Designing a nanobody against a Chloroflexota carrier domain

How does a protein grip a surface on which greasy side chains lie beside charged ones? Covering hydrocarbon is generally favourable, but covering a charge or a backbone amide costs energy unless a partner replaces the displaced water. That is the problem posed by this site of helices and loops on a carrier domain-containing protein from Chloroflexota.

Target sequence: MTAKVIEQFILDDLLLGMRQDPIAPDESLISSGILDSLALLRLITFLEERFGIAIEDHEVMQENFETIARMEAFVAAKQPA

Starting nanobody (VHH): QVQLQESGGGLVQAGGSLRLSCTTSGLTPGQIALSWFRQAPGEEREFVGAIDLSTGRTDYADSVKGRFTISRDNAKNTFYLQMNSLKTEDTAVYYCAALSLDRSDGGSISLYWGQGTQVTVSS

Here is the predicted structure of the unmutated complex.
């Protein structure tokens, strides 16, 4: 559910139809070059708004956003229990 | 080290124009997106627009497309938000931000914010 929401935003809003294939949960997005700095900025903003979380500057790191699976885990950890 | 400073905010009548400036210092070379955000009282921070420094590509929120334009002066390390046809709903504190991505060491990411400048649009 969270992972599908993130995938859809990346495909529709960041890649704008340039990619039609699904994004695997463990697919590298940052080091692969799929997401550039502008796309990553938009993604961080989307995660905050869509999931009601606050992402602190020190949390903006590759470990948290490299893959959809990592973003899903990060979002789950930031949301209230 | 890294500093972003906004300026140019103020009071303007609806339909008017205003240009915000963001002066940057201390940014290391790399893939950099420079951006504007805004936040009205009691609201969440909203994306306004951004420019990728390496490609010059821009992106804008739908609410400001056609009215706001981002530009830059590389000689002064400054980028601008030109705001035209202002509406009362544009009233907010405007922040500039920089996202730096360095792929040479596994994708280091850094995000920096300015302190904000108030824009008030009166009817």
């Amino acid at each position: 559910m969270t992972a599908k929401v993130i995938e859809q935003f990346i495909l529709d809003d960041l890649l704008l139809g340039m990619r039609q294939d699904p994004i695997a949960p463990d697919e590298s997005l940052i080091s692969s070059g799929i997401l550039d700095s502008l796309a990553l900025l938009r993604l961080i903003t989307f995660l905050e708004e869509r999931f009601g979380i606050a992402i602190e500057d020190h949390e903006v790191m590759q470990e948290n956003f490299e893959t959809i699976a990592r973003m899903e885990a990060f979002v789950a950890a930031k949301q209230p229990a | 080290q890294v500093q972003l400073q906004e300026s140019g905010g103020g009071l303007v009548q609806a339909g008017g124009s205003l240009r915000l400036s963001c002066t940057t210092s201390g940014l290391t070379p790399g893939q950099i997106a420079l951006s504007w955000f805004r936040q009205a009282p009691g609201e969440e921070r909203e994306f306004v627009g951004a420019i990728d420094l390496s490609t010059g590509r821009t992106d804008y929120a739908d609410s400001v497309k056609g009215r706001f334009t981002i530009s830059r002066d590389n000689a002064k390390n400054t980028f601008y938000l030109q705001m035209n046809s202002l509406k009362t709903e544009d009233t907010a504190v405007y922040y500039c931000a920089a996202l730096s991505l360095d792929r040479s060491d596994g994708g280091s990411i850094s995000l920096y914010w300015g302190q904000g400048t108030q824009v008030t649009v009166s009817s």

Every structure and outcome here is computed, not measured. Numbering runs sequentially along each chain, without an antibody numbering scheme. Mutations are always in the binder, and target residues are marked as such. The parent is the best design so far, and it changes only when a variant outperforms it.

1. Problem: Do p.Arg57Ser, p.Leu99Val and p.Arg103Lys together strengthen predicted binding over the starting parent? Solution: No, predicted binding weakens. In the parent, Arg57 forms a salt bridge with target Asp36, Leu99 rests against target Ser37, Leu40 and Leu41, and Arg103 hydrogen-bonds to the backbone of target Ile30 and Leu35. Each replacement has less reach, but the variant cannot be placed reliably, so the cause stays open.

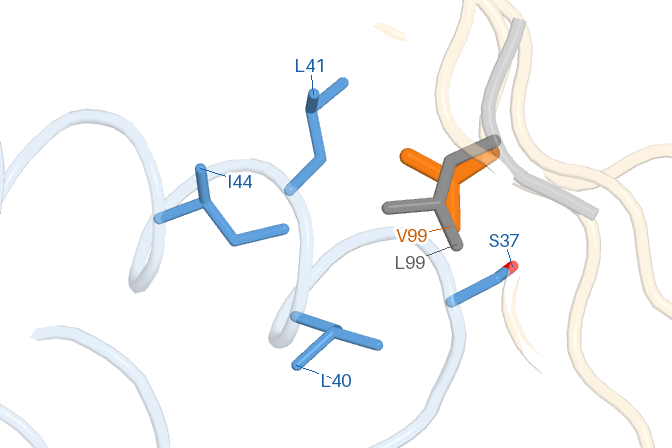
p.Leu99Val beside target Ser37, Leu40, Leu41 and Ile44, with the old side chain gray, the new one orange and target residues blue. These views use one predicted model apiece and draw its polar contacts as dashes; the text counts only contacts that most of the models share.

2. Problem: Which direction does predicted binding move with p.Ala33Phe, p.Arg103Trp and p.Gly107Ser? Solution: Sharply downward. The parent's small Ala33 sits against target Ser37 and Leu38, and Gly107 grazes target Gln62. A phenyl ring may crowd position 33, and tryptophan may fail to replace Arg103's backbone hydrogen bonds. Without a trustworthy model of the complex, both are conjectures.

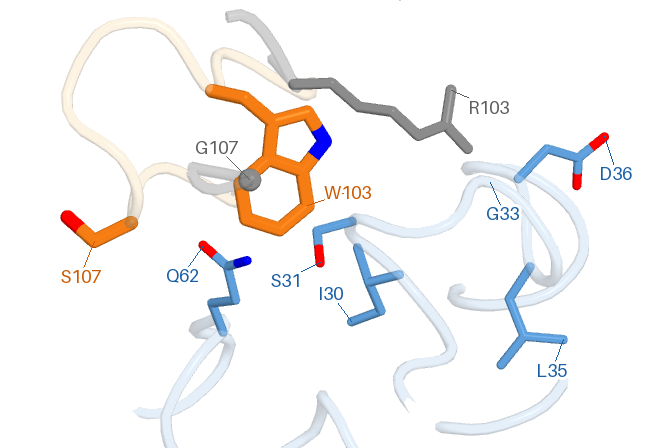
p.Arg103Trp and p.Gly107Ser with target Ile30, Leu35, Asp36 and Gln62.

3. Problem: Determine whether the variant with p.Ile32Tyr and p.Ile109Gln retains, exceeds or falls short of the parent's predicted binding. Solution: It falls short. Tyr32 gains a hydrogen bond from its backbone to target Ser37. Gln109, however, leaves target Leu40, Val60 and Met61, which isoleucine covers, and lies against target Asp57. Abandoning that greasy patch plausibly outweighs the gain.

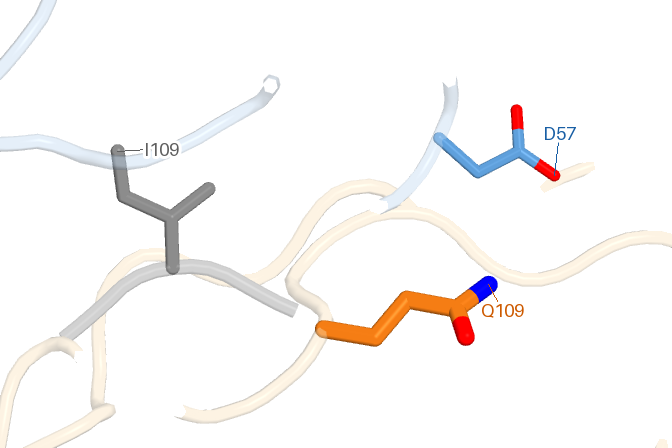
p.Ile109Gln near target Asp57, with the old binder laid onto the new pose.

4. Problem: Is it true that p.Leu111Arg leaves predicted binding unaffected? Solution: No, predicted binding rises greatly. Leucine at this CDR3 position meets only target Val60. Arginine keeps that contact and adds a salt bridge to target Asp57 and a hydrogen bond to the backbone of target Ile55. A long hydrocarbon stem with a positive tip seems to suit this boundary between greasy and acidic surface. This variant becomes the parent.

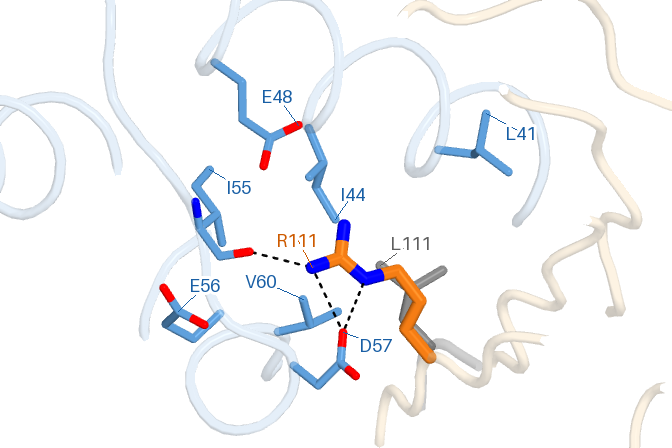
p.Leu111Arg with target Ile55, Asp57 and Val60.

5. Problem: Is the variant with p.Asp59Arg and p.Ile109Val predicted to bind more tightly or more loosely than the parent? Solution: Far more loosely. The parent's Asp59 pairs with target Arg42, so arginine here would confront a like charge. Valine also offers less surface than Ile109 to target Leu40, Val60, Met61 and Gln62. Either could hurt, and the variant's placement is too uncertain to tell.

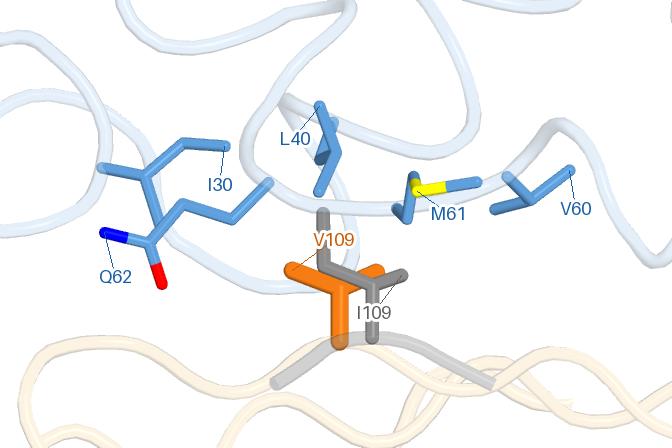
p.Ile109Val with target Leu40, Val60, Met61 and Gln62.

6. Problem: Imagine a variant differing from the parent only by p.Gln31Asp, p.Ile32Val and p.Leu101Ile. How does its affinity compare? Solution: Its predicted affinity is higher. Whereas Gln31 simply leans on target Asp36, Asp31 also hydrogen-bonds to the side chain and backbone of target Ser37. Ile101 keeps leucine's contacts, extends to target Leu40 and bonds through its backbone to target Ser37, which Val32 only brushes. The gain may come from satisfying that serine, though the credit cannot be divided here. All three mutations carry forward.

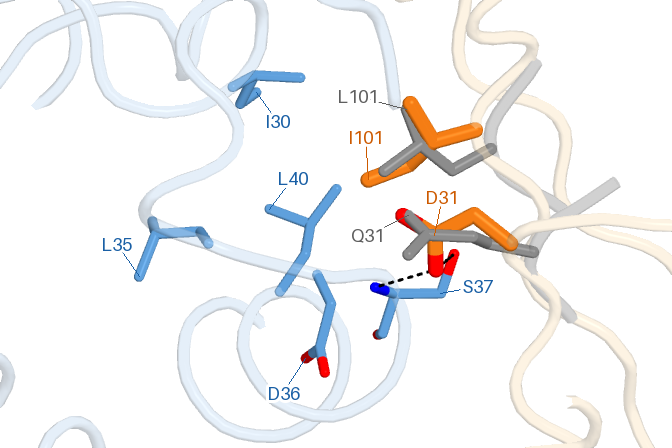
p.Leu101Ile and p.Gln31Asp with target Ile30, Asp36, Ser37 and Leu40.

7. Problem: Do p.Asp52Leu and p.Ile109Leu bring about stronger predicted binding than the parent's? Solution: Yes, stronger binding is predicted. Leu52 removes a negative charge beside target Asp36 while staying against target Leu38. Leu109 keeps isoleucine's contacts and adds target Ile30. Backbone hydrogen bonds to target Ser37 also shift from binder residues 31 and 101 to 32 and 33. Less repulsion and fuller packing could both contribute, and this variant becomes the parent.

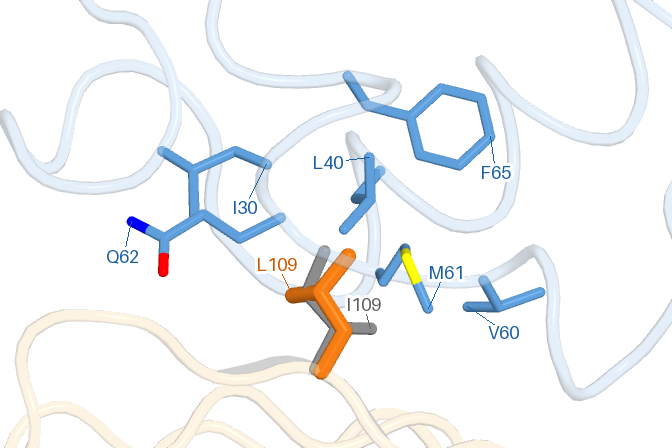
p.Ile109Leu with target Ile30, Leu40, Val60, Met61 and Gln62.

8. Problem: Which direction does predicted binding move with p.Asp59Tyr? Solution: Nowhere; it stays about flat. Tyrosine gives up the salt bridge to target Arg42 but still lies against that residue. Elsewhere Arg111 loses its bond to target Ile55, while Ser108 gains one to target Gln62. The salt bridge appears replaceable, but with no gain the parent keeps Asp59.

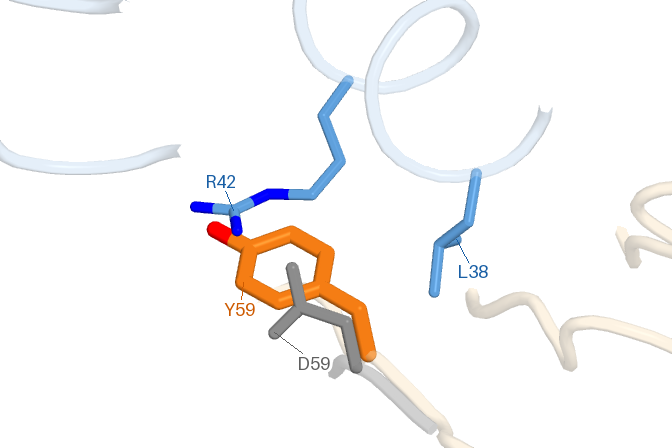
p.Asp59Tyr with target Leu38 and Arg42.

9. Problem: Determine whether the variant with p.Leu52Asn, p.Asp59Met and p.Ser108Thr retains, exceeds or falls short of the parent's predicted binding. Solution: It falls far short. Asn52 trades contact with target Asp36 for a hydrogen bond to target Ser37, and Val32 loses its own bond to that serine. Met59 meets target Leu38 and Arg42 without a salt bridge, while Thr108, like serine, only skims target Gln62. These modest changes do not readily explain so large a drop.

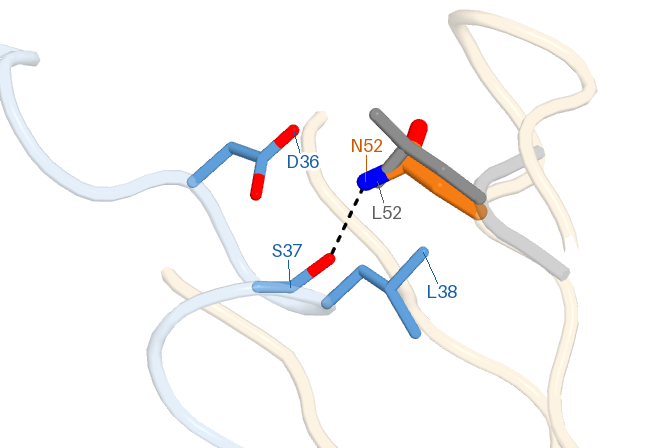
p.Leu52Asn with target Asp36, Ser37 and Leu38.

10. Problem: Is it true that p.Ser35Leu leaves predicted binding unaffected? Solution: No, predicted binding drops steeply. Ser35 scarcely reaches target Leu41, whereas leucine presses against it. The added hydrophobic contact looks attractive and does not explain the loss. Perhaps there is too little room here for the larger side chain.

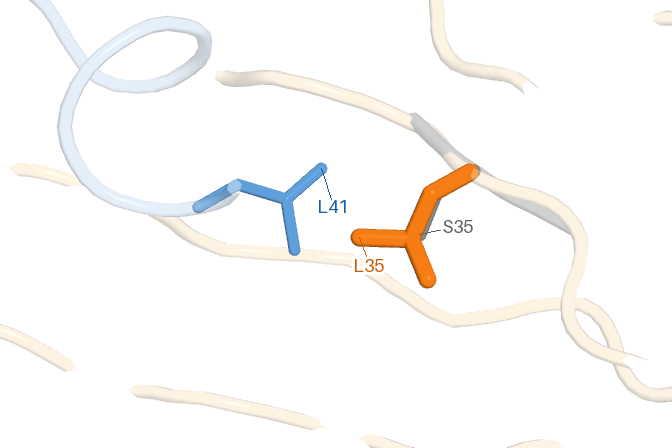
p.Ser35Leu with target Leu41.

11. Problem: Is the variant with p.Ala50Ile and p.Leu99Ser predicted to bind more tightly or more loosely than the parent? Solution: Much more loosely. In the parent, Ala50 lightly touches target Leu38 and Leu41, and Leu99 covers target Leu40 and Leu41. Serine presumably leaves those leucines poorly covered, and isoleucine may add unwelcome bulk, but no dependable arrangement emerges to confirm either idea.

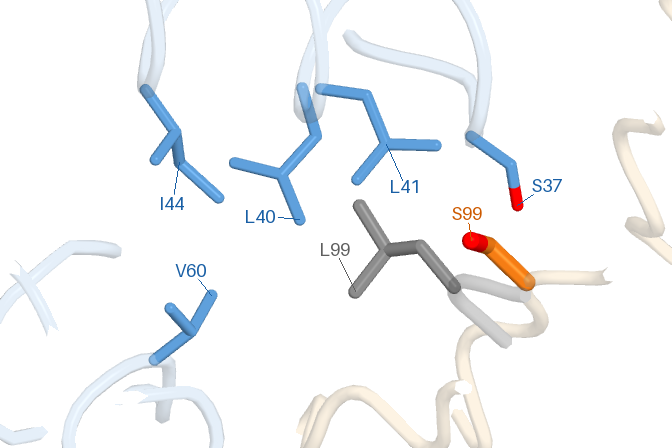
p.Leu99Ser with target Ser37, Leu40, Leu41 and Ile44.

12. Problem: Imagine a variant differing from the parent only by p.Asp31Asn and p.Leu52Gln. How does its affinity compare? Solution: Its predicted affinity is lower. Asn31 preserves the hydrogen bonds to target Ser37, and Gln52 adds another while staying against target Leu38. Both lose contact with target Asp36. An extra hydrogen bond is no guarantee of a gain, since polar groups must shed water to form it.

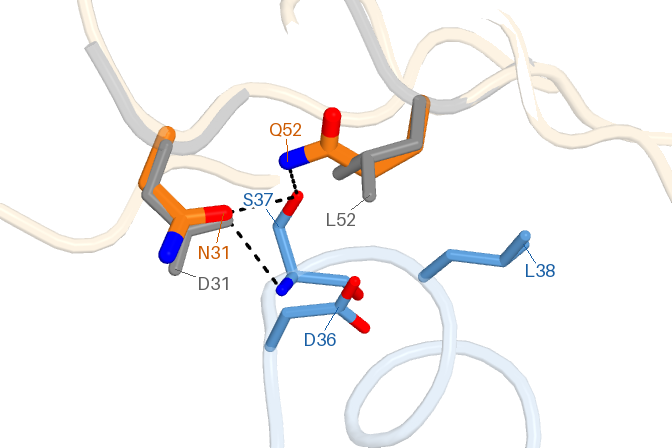
p.Asp31Asn and p.Leu52Gln with target Asp36, Ser37 and Leu38.

13. Problem: Do p.Arg103Lys, p.Gly107Arg and p.Arg111Trp strengthen predicted binding over the parent? Solution: No, predicted binding weakens greatly. Lys103 holds no lasting contact where arginine bonds to the backbone of target Ile30 and Leu35. Arg107 settles against target Ile30 and Ser31. Trp111 meets target Leu41 and Asp57 but forfeits arginine's salt bridge and hydrogen bond. Losing polar anchors at both 103 and 111 is a plausible cause, though no single mutation is isolated.

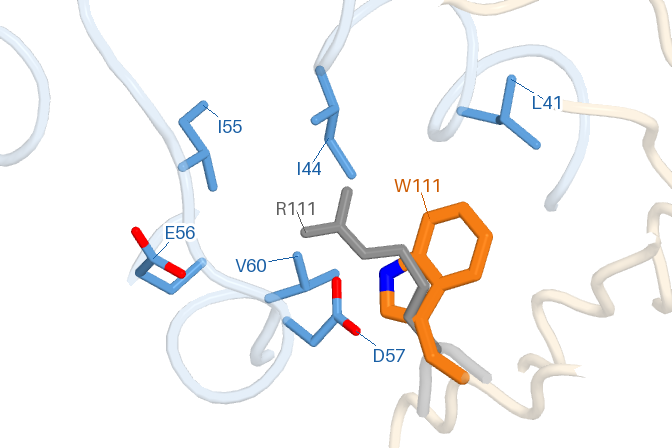
p.Arg111Trp with target Leu41, Ile55, Asp57 and Val60.

14. Problem: Which direction does predicted binding move with p.Leu52Gly? Solution: Hardly at all. Glycine gives up contact with target Asp36 and retains only a faint one with target Leu38, and Arg57 loses its salt bridge to target Asp36. Neither leucine's bulk nor that bridge seems essential, so any earlier benefit at position 52 may come from removing aspartate. The parent keeps Leu52.

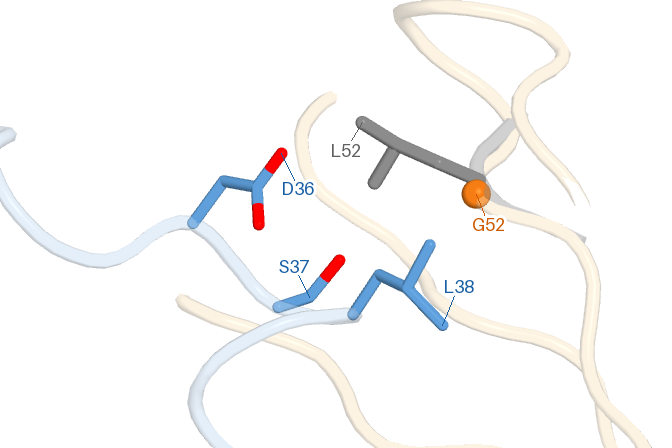
p.Leu52Gly with target Asp36, Ser37 and Leu38.

15. Problem: Determine whether the p.Asp31Asn variant retains, exceeds or falls short of the parent's predicted binding. Solution: It falls short. Asparagine makes the same contacts with target Asp36 and Ser37, so these do not explain the loss. Charge may: target Ser37 begins a helix, where exposed backbone NH groups generally favour a carboxylate over a neutral amide.

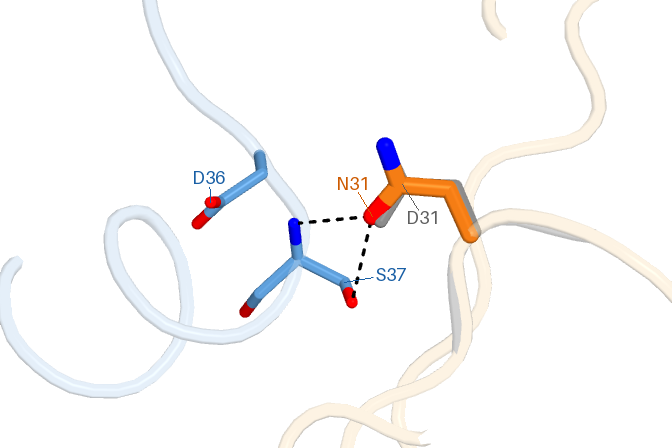
p.Asp31Asn with target Asp36 and Ser37.

16. Problem: Is it true that p.Arg111Leu leaves predicted binding unaffected? Solution: Yes, essentially unaffected. Leucine touches target Val60 and Asp57 but loses the salt bridge and the bond to target Ile55. Framework Arg45 now pairs with target Asp57 instead, which may explain why undoing a large gain costs so little. A residue's value can depend on the rest of the binder. The parent keeps Arg111.

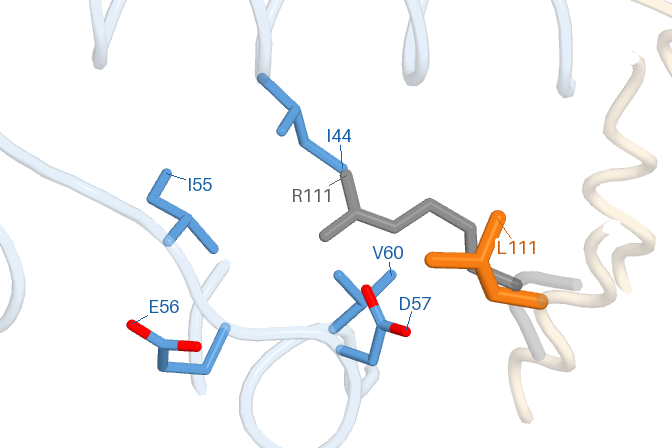
p.Arg111Leu with target Ile55, Asp57 and Val60.

17. Problem: Is the variant with p.Val32Ile and p.Gly107Tyr predicted to bind more tightly or more loosely than the parent? Solution: Neither; it is expected to bind about as well. Residue 32 bonds to target Ser37 through its backbone, which isoleucine preserves. Tyr107 lies against target Ser31 and Gln62, but Gly106 loses its hydrogen bond to that glutamine. Gain and loss may cancel, and the parent stands.

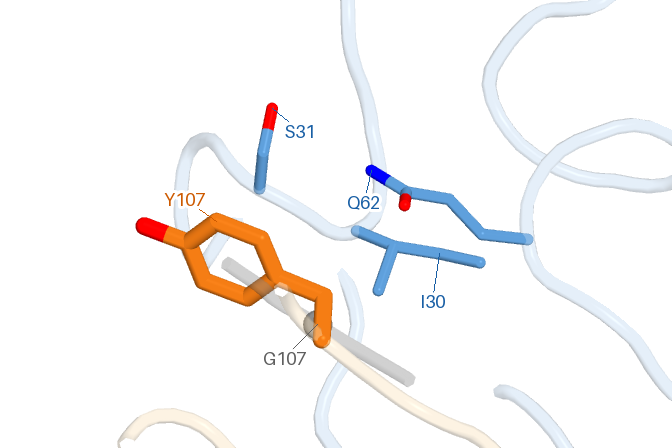
p.Gly107Tyr with target Ile30, Ser31 and Gln62.

18. Problem: Imagine a variant differing from the parent only by p.Ser35Trp. How does its affinity compare? Solution: Its predicted affinity is far lower. Tryptophan reaches target Leu41, which serine only grazes, but framework Phe37 loses contact with that residue. Together with the leucine variant at position 35, this suggests a space too tight for large side chains.

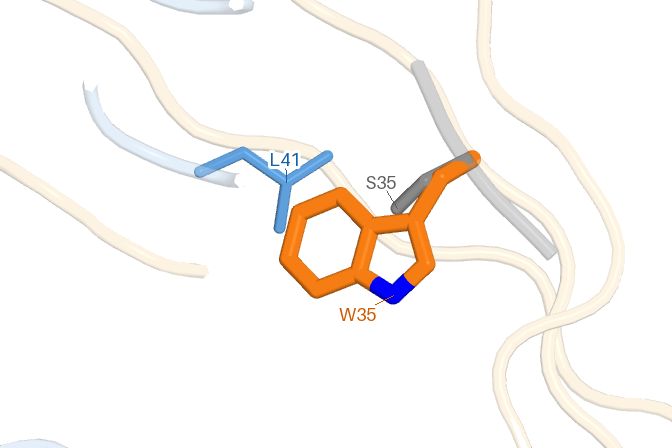
p.Ser35Trp with target Leu41.

19. Problem: Does p.Leu99Ile bring about stronger predicted binding than the parent's? Solution: No, predicted binding weakens. Isoleucine keeps target Leu41 but lets go of target Leu40. Ala50 gains contact with target Leu41 as Phe37 loses it, and Leu109 parts from target Ile30 and Gln62. Since the two isomers are similarly greasy, shape is the likely cause, with branching near the backbone fitting less well.

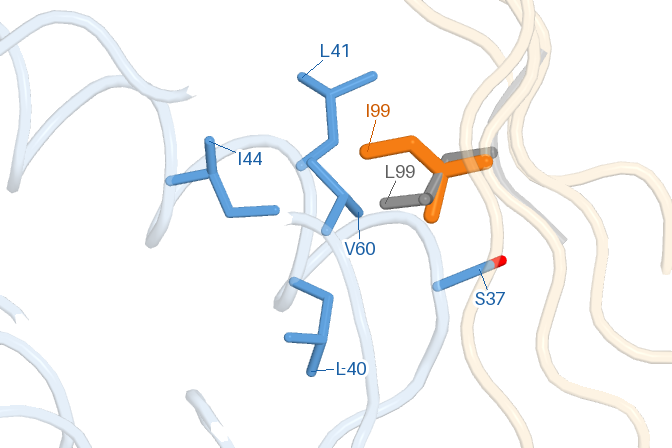
p.Leu99Ile with target Ser37, Leu40, Leu41 and Ile44.

The best design overall is variant 7, carrying p.Gln31Asp, p.Ile32Val, p.Asp52Leu, p.Leu101Ile, p.Ile109Leu and p.Leu111Arg. Its interface is modelled with confidence, and its predicted binding is far stronger than the starting nanobody's.

Final sequence: QVQLQESGGGLVQAGGSLRLSCTTSGLTPGDVALSWFRQAPGEEREFVGAILLSTGRTDYADSVKGRFTISRDNAKNTFYLQMNSLKTEDTAVYYCAALSIDRSDGGSLSRYWGQGTQVTVSS

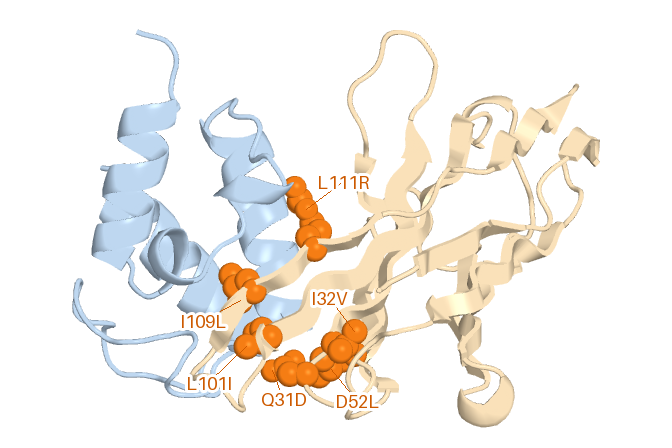
The whole final complex, with the target pale blue, the binder pale orange and side chains that differ from the start as orange spheres.

What, then, does this target want? The predictions favour aliphatic CDR3 side chains over its greasy patch: Leu99 on target Leu40 and Leu41, with Ile101 and Leu109 spanning target Ile30 and Leu40, and Leu109 reaching target Val60 and Met61. Around that core they favour Asp31 and the CDR1 backbone bonding to target Ser37, and a positive partner for target Asp57, here Arg111. Arg103 against the target backbone looks worth keeping, although it is only ever changed alongside other residues.

The predictions tolerate leucine or glycine at binder position 52 and aspartate or tyrosine at 59. They disfavour bulk at 35, asparagine at 31 and isoleucine at 99. Less certainly, because the evidence comes from combined mutations, they argue against polar residues at 52, 99 and 109 and against placing like charges beside target Asp36 or Arg42.